Q: What is the starting design, and how does it sit on its target?

A: It is a 64-residue minibinder against a thermonuclease family protein from Bacteroidota. Every structure and binding outcome here comes from computation, and none from measurement.

Target sequence: MNLKLLILVCFLFIRPYQPLQIPEGKFTAKVIGVKDGDTIEVLFDRKPLIIRLEHVDCPEVRSKQPFGQTAKNKTSELCFGQIVTVIHHKKYDRYKRLIATVINQVGQNVNKELVKAGLAWHYLKYSSDKEYSRLEAVARKQKIGIWSDPSPIPPWKWRTPKKKKTSLRQSTSLSNL

Starting binder: EEEEEELTPEERAFRERLFDEVFDRQYDRYFPEQGGYDQPEEFFEAFMEEYDRRLAEWRRRRRQ

Folding the sequences together gives this model.
Amino acid sequence: MNLKLLILVCFLFIRPYQPLQIPEGKFTAKVIGVKDGDTIEVLFDRKPLIIRLEHVDCPEVRSKQPFGQTAKNKTSELCFGQIVTVIHHKKYDRYKRLIATVINQVGQNVNKELVKAGLAWHYLKYSSDKEYSRLEAVARKQKIGIWSDPSPIPPWKWRTPKKKKTSLRQSTSLSNL
Amino acid sequence: EEEEEELTPEERAFRERLFDEVFDRQYDRYFPEQGGYDQPEEFFEAFMEEYDRRLAEWRRRRRQ
């Protein structure tokens, strides 16, 4: 009878790696990296997966936007090295990042905590979640983080203008008399 | 400026109710449908102006 039990136990352990799809709705995973304030890397089923935090847009790290590194550091404090809950609707952006909300192991919503700290905008172009605008309104009134600057530039504008200047072209054609 | 005054429970409750009331009204005014909005700064300015004005009025009435 030990042989039959051993075979049953081995069968249960050997049962089976299937190629894993991400579970519908939510899953847990360990945060193994933070790319910037709104982008993290998790390990799920032994594979890395890049998460883009839904509803928010953080200042840019690579182009040294003010508060970019601060937002990255805050995200790291909130979730790096933790097992987090990833809540999603199976939507990926053009960079193959899973768009999701992340709950850390103490129950904090990482996406919302960034807005509450004044380290992210509610990304209204892609999000109609009214609570995120409410959290931004609080941060703006408290003048914290990003909002300590009277005229902060949002990341989607920071990313858009290159060094090419329409004013330079018009200035060259108009002011070089 | 240095200002660290503790709020009374009554003022804290009023601030929370006022915030929600003004936020919801201004939000629905500027964003009557979900998604795709062009005027976030105008909304935040309108919200803050109404909130600050009505809070100041309420505080004056309580102290006077």
């Amino acid at each position: 009878m030990n042989l039959k039990l051993l075979i049953l136990v081995c069968f249960l352990f050997i049962r089976p790696y299937q190629p894993l799809q991400i579970p519908e709705g939510k899953f847990t995973a360990k945060v193994i990296g933070v790319k910037d304030g709104d982008t993290i890397e998790v390990l799920f089923d032994r594979k890395p997966l890049i998460i883009r935090l839904e509803h928010v847009d953080c200042p840019e790290v690579r182009s040294k936007q003010p508060f970019g590194q601060t937002a990255k550091n805050k995200t790291s404090e909130l979730c790096f090295g933790q097992i987090v809950t990833v809540i999603h609707h199976k939507k990926y952006d053009r960079y193959k990042r899973l768009i999701a909300t992340v709950i850390n192991q103490v129950g904090q919503n990482v996406n919302k905590e960034l807005v509450k700290a004044g380290l992210a905008w509610h990304y209204l172009k892609y999000s109609s979640d009214k609570e995120y605008s409410r959290l931004e309104a609080v941060a703006r009134k408290q003048k914290i983080g990003i909002w300590s600057d009277p005229s902060p530039i949002p990341p989607w504008k920071w990313r858009t203008p290159k060094k090419k200047k329409t004013s330079l072209r018009q200035s060259t054609s108009l002011s070089n008399l | 400026e240095e200002e660290e005054e503790e709020l009374t429970p009554e003022e804290r409750a009023f601030r929370e109710r006022l915030f929600d009331e003004v936020f919801d009204r201004q939000y629905d005014r500027y964003f009557p449908e979900q998604g795709g909005y062009d005027q976030p700064e105008e909304f935040f300015e309108a919200f803050m102006e109404e909130y600050d004005r009505r809070l100041a009025e309420w505080r004056r009435r309580r102290r006077q």

The binder lays two helices against a target helix rich in lysine and arginine. Binder F19, F23, F44 and F47 gather around target A137, with Y27 against target K130 and S133, and M48 and Y51 along target K141. Binder D20, D24, D28, E41 and D52 form salt bridges with target K130, R134, R140 and K141. Binder F31, Q34 and P40 meet a target loop at L124 and S128.

Q: What is the predicted binding consequence of F23Y+Y27Q+M48Y?

A: Decline, and a large one. In the starting design, our first incumbent, F23 lies against target K130, S133, R134 and A137, Y27 against K130 and S133, and M48 against K141. The variant has no reliable placement. Adding a hydroxyl at 23 or removing the ring at 27 could spoil the fit, but no swap can be singled out.

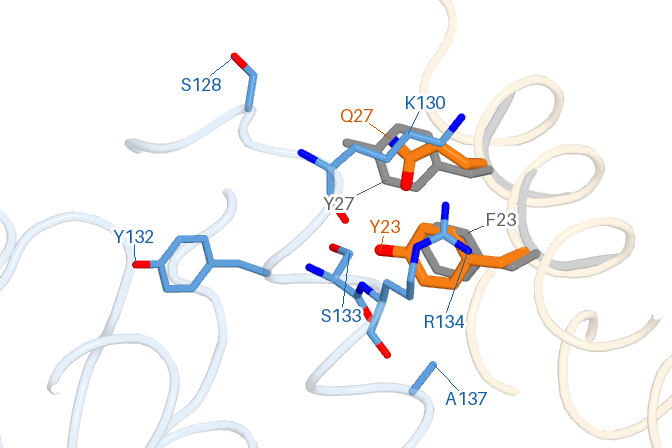
F23Y and Y27Q overlaid on the earlier pose near target K130, S133, R134 and A137, with old side chains gray, new ones orange and target residues blue. The close-ups each come from a single predicted structure, whose polar contacts are dashed; only those that persist from model to model count as bonds in the text.

Q: Is F19Q+F47Y+Y51E a predicted upgrade or downgrade?

A: A steep downgrade. F19 covers target R134, A137 and V138, F47 touches A137 and K141, and Y51 lines K141. The variant finds no dependable pose. All three swaps add polarity, which probably suits this patch of small hydrophobic residues and side-chain stems poorly.

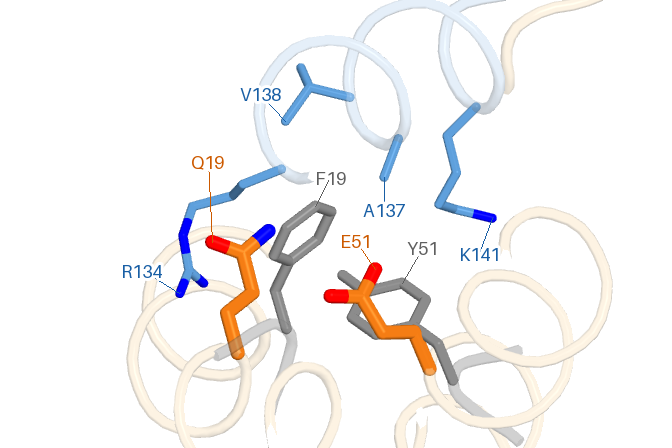
F19Q and Y51E overlaid on the earlier pose near target R134, A137, V138 and K141.

Q: Is it correct that Q34Y outperforms the incumbent in predicted binding?

A: Incorrect; it underperforms. Q34, in the binder's loop, rests against target S128, while tyrosine makes no lasting contact. The ring seems to gain nothing in exchange for that touch.

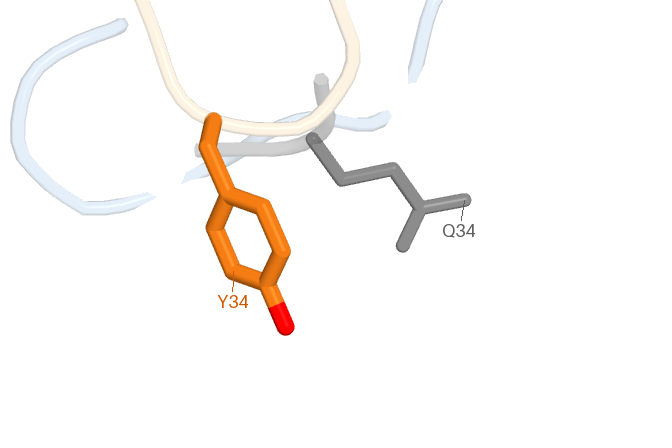
Q34Y with the old binder overlaid on the new pose, and no target residue near enough to draw.

Q: Is predicted binding preserved with P40Q?

A: Preserved and improved. Proline, in the binder's second helix, touches target L124. Glutamine keeps that contact and adds a hydrogen bond to the backbone of target H122, which proline's side chain cannot make. Binder Y37 also settles against target L124 and K125. A firmer hold on this target loop likely explains the gain, and the variant becomes the incumbent.

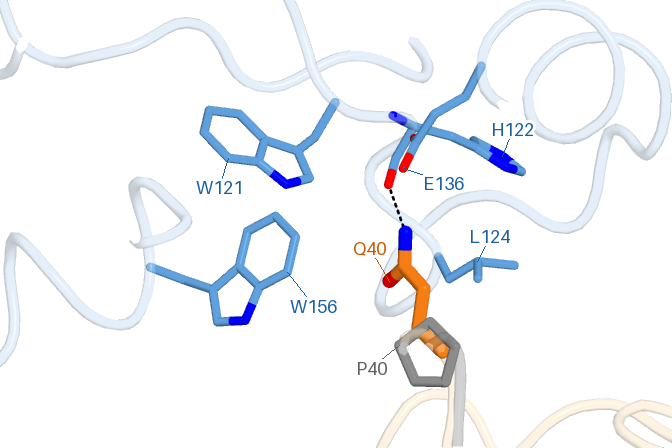
P40Q near target H122, L124 and W156.

Q: Does D28W leave predicted binding unchanged?

A: No, it goes down. D28 forms a salt bridge with target K130, and tryptophan makes no stable contact in its place. The cost may come from the lost charge, from a bulky ring left without a partner, or both.

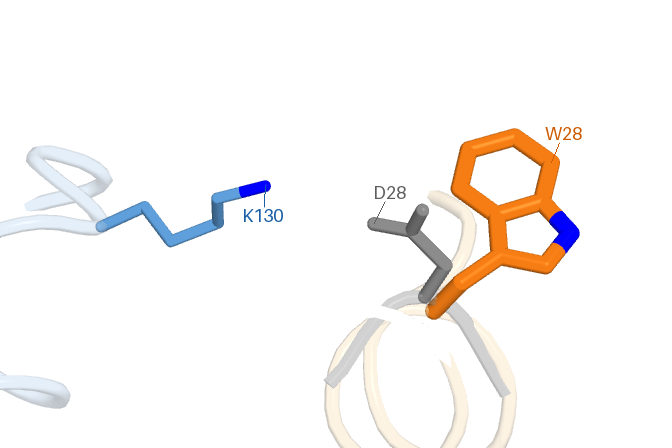
D28W beside target K130.

Q: Is binding expected to be worse or better with F23S?

A: Much worse. F23 spans target K130, S133, R134 and A137, and with serine the binder has no credible pose. This lone swap shows how much the prediction depends on position 23, presumably because serine leaves a hollow in the middle of the interface.

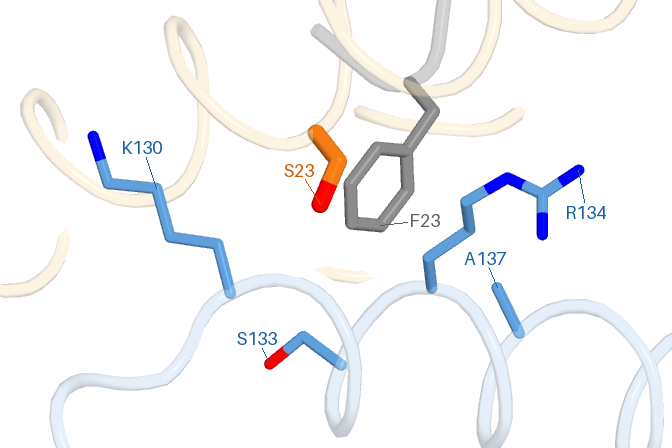
F23S among target K130, S133, R134 and A137.

Q: What verdict describes the predicted effect of F19S on binding?

A: Decline, a severe one. In the incumbent, F19 rests on target A137, V138 and K141. With serine, the complex can no longer be placed reliably. A small polar side chain probably cannot cover the exposed alanine and valine as the ring does.

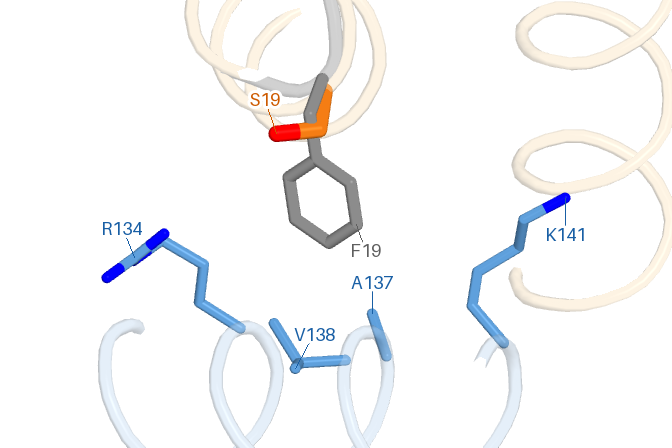
F19S overlaid on the earlier pose near target A137, V138 and K141.

Q: For modelled binding, is F31N an upgrade or a downgrade?

A: A large downgrade. F31 leans on target L124, whereas asparagine has no persistent contact. Binder Y37 also leaves L124 and picks up target W156, and the bridge from binder D28 to target K130 disappears. The phenylalanine appears both to cover the leucine and to keep the binder's loop in position.

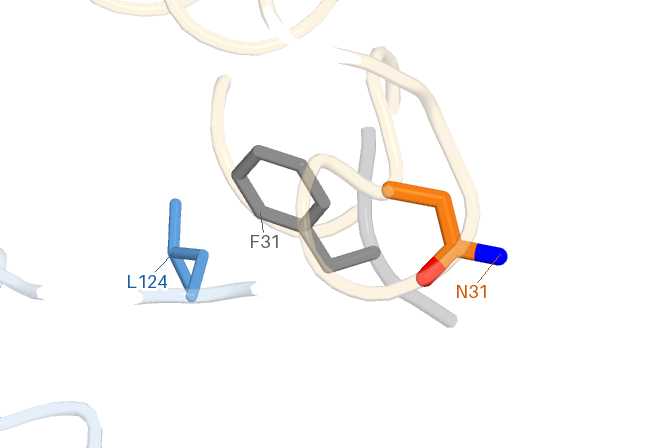
F31N beside target L124.

Q: Would it be correct to expect F19Q+D20M+F47L to outperform the incumbent?

A: Incorrect; it is predicted to fall far short, with no trustworthy pose. The swaps remove the rings of F19 and F47 from around target A137 and K141, along with the acid that pairs D20 with target R134. Given F19S, losing the ring at 19 might be enough, though the effects are not separated here.

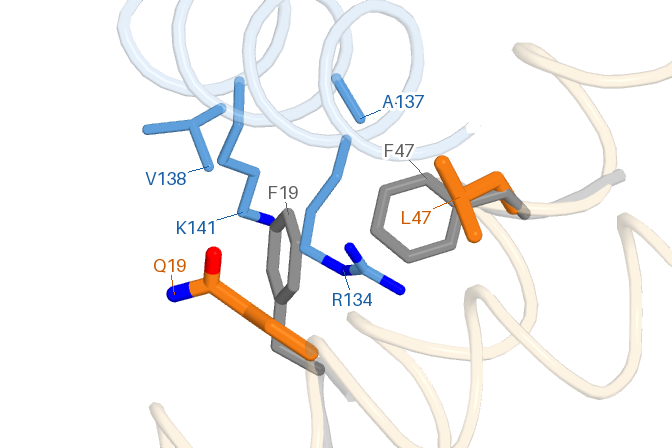
F19Q and F47L near target R134, A137, V138 and K141.

Q: Does D20Q+Y27E+Q40L preserve predicted binding?

A: No, it is greatly reduced, and the placement becomes uncertain. Glutamine lacks D20's charge for target R134, glutamate lacks Y27's flat face for target K130 and S133, and leucine cannot make Q40's hydrogen bond to target H122. Any of these losses could contribute.

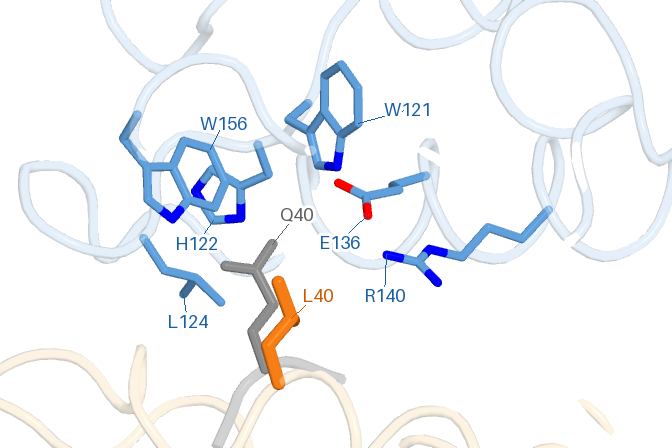
Q40L overlaid on the earlier pose near target H122, L124 and W156.

Q: Is predicted binding unchanged by Y27F+F31P+F47W?

A: No, it drops sharply, and the binder shifts on the target. F27 keeps the tyrosine's contacts with target K130 and S133. P31 loses target L124, which binder P32 now touches, and binder Y37 gains target W156. W47 retains target A137, but both it and binder M48 lose target K141. The loss at 31 echoes F31N, although the larger ring at 47 may also matter.

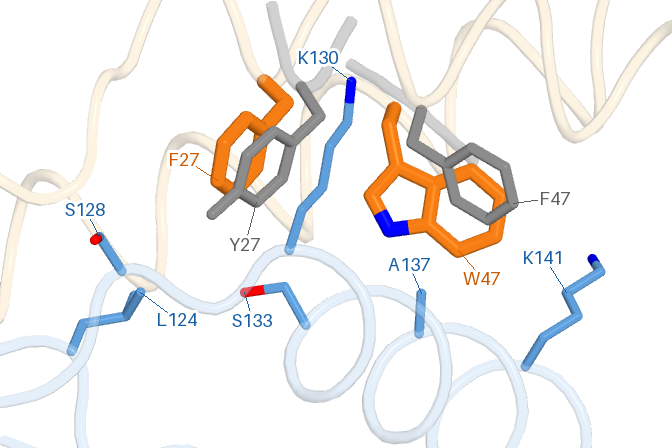
Y27F and F47W near target K130, S133, A137 and K141.

Q: Is modelled binding worse or better with F23W?

A: Far worse. Phenylalanine's fit among target K130, S133, R134 and A137 gives way to no convincing pose. Since serine also fares badly, as does the combination containing tyrosine, this site seems to need a nonpolar ring of about phenylalanine's size.

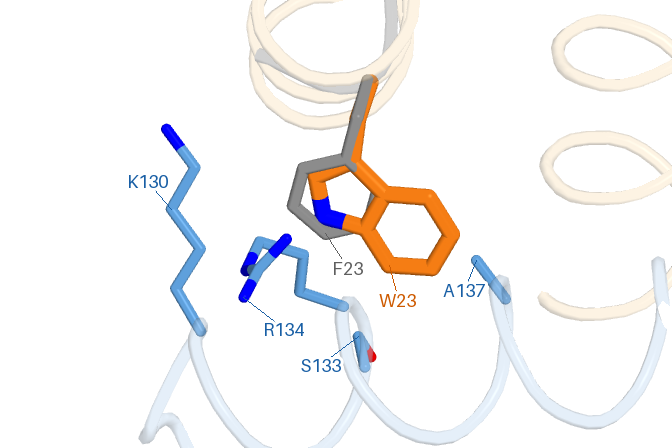
F23W overlaid on the earlier pose near target K130, S133, R134 and A137.

Q: What change in binding is predicted for E3D+Q39N+F44Y?

A: None, essentially. Binder positions 3 and 39 have no sustained target contact before or after. Y44 keeps the phenylalanine's contacts with target E136, A137 and R140 and adds a hydrogen bond to the backbone of target S133. That bond brings no evident gain, perhaps because the hydroxyl must give up water to form it. The incumbent stays.

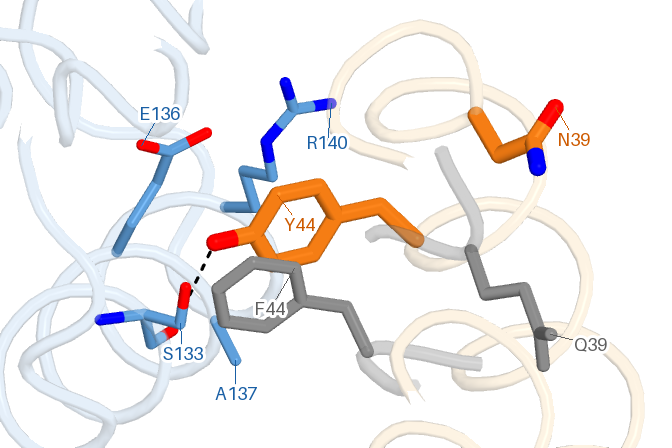
F44Y and Q39N, with target S133, E136, A137 and R140.

Q: Do the predictions make D24E+Y27D+Y51D an upgrade or a downgrade?

A: A major downgrade, with no reliable arrangement of the complex. The swaps lengthen the acid that bridges to target K130 and replace the tyrosines lying along target K130 and K141 with aspartates. Acids might seem suited to lysines, but their hydrocarbon stems probably need covering too, which short aspartates do poorly.

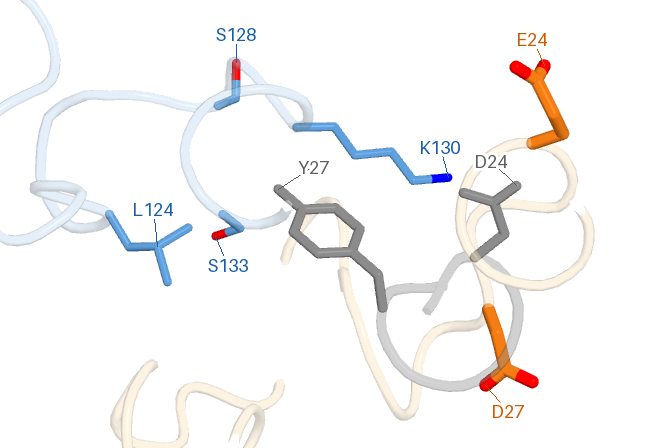
Y27D and D24E overlaid on the earlier pose near target K130 and S133.

Q: Is it correct that D24Q+F31N+D52P is predicted to beat the incumbent?

A: Incorrect; it underperforms badly and has no dependable pose. It removes the acids paired with target K130 and K141 and the ring on target L124, and puts a proline into the binder's second helix, which may distort it. F31N is very costly alone, so this says little about the other swaps.

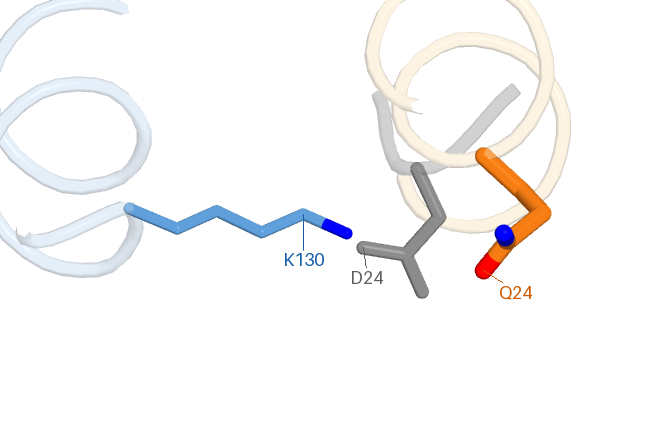
D24Q overlaid on the earlier pose beside target K130.

Q: Is binding expected to be preserved with D28T+E41L+D52E?

A: No, it is heavily reduced, and the pose is unresolved. D28, E41 and D52 bridge to target K130, R140 and K141, respectively. Two lose their charge and the third changes its reach. Weaker attraction to this basic surface is a plausible cause, but the blame cannot be divided.

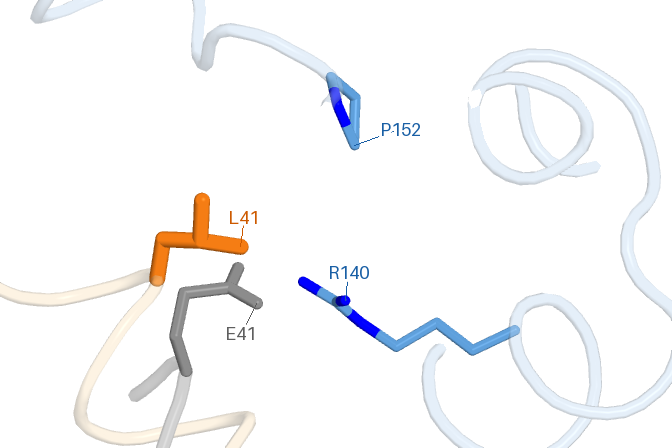
E41L near target R140 and P152.

Q: Does Y27W+Q34G+D38E leave predicted binding unchanged?

A: No, it goes up. W27 keeps the contacts with target K130 and S133 and also reaches target L124. G34 gives up what is by now only a faint touch on target S128, and position 38 has no regular contact either way. The bridge from binder D28 to target K130 is lost, so it is evidently dispensable here. The broader ring spanning the target's helix and loop is a likely source of the gain, but glycine may also ease the binder's turn, and no swap is tested alone. This variant becomes the incumbent.

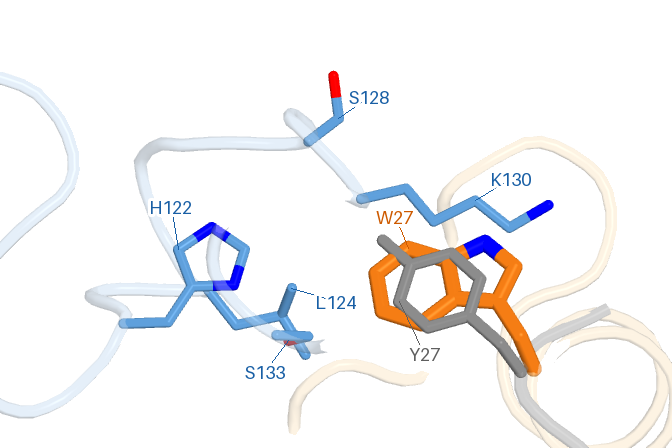
Y27W near target L124, K130 and S133.

Q: Which design is best overall?

A: The one carrying Y27W+Q34G+D38E+P40Q. It is predicted to bind far better than the starting design, and its modelled interface is confident.

Final binder: EEEEEELTPEERAFRERLFDEVFDRQWDRYFPEGGGYEQQEEFFEAFMEEYDRRLAEWRRRRRQ

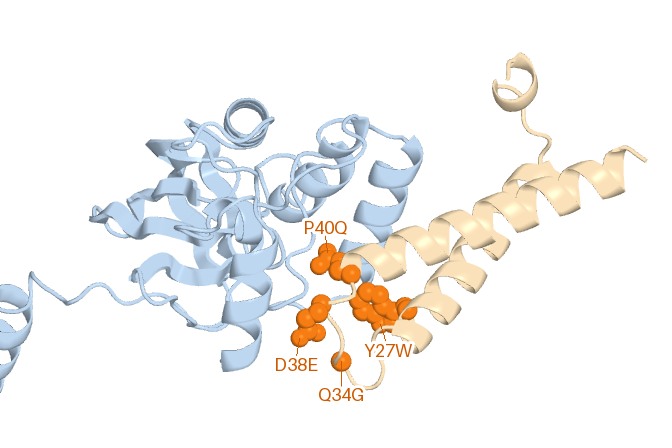
The whole final complex, with the target pale blue, the binder pale orange and side chains that differ from the start as orange spheres.

Q: What does this target want from a binder?

A: The predictions favor an aromatic center edged with acids. The clearest evidence is for binder F19 over target A137 and V138, F23 between target K130 and A137, and F31 on target L124. At binder position 40 they favor glutamine, which reaches the backbone of target H122. Tryptophan at 27 belongs to the best combination, and position 44 appears to accept phenylalanine or tyrosine.

The best design also keeps F47 on target A137, M48 and Y51 along target K141, and the acids D20, D24, E41 and D52 facing target R134, K130, R140 and K141. Those positions are varied only in combinations, so their individual worth is less certain.

The predictions argue against small polar residues at binder positions 19, 23 and 31, a larger ring at 23, and the bulky aromatics tried at 28 and 34. They also discourage combinations that strip several acids or trade the interface's rings for charges, even against so basic a surface.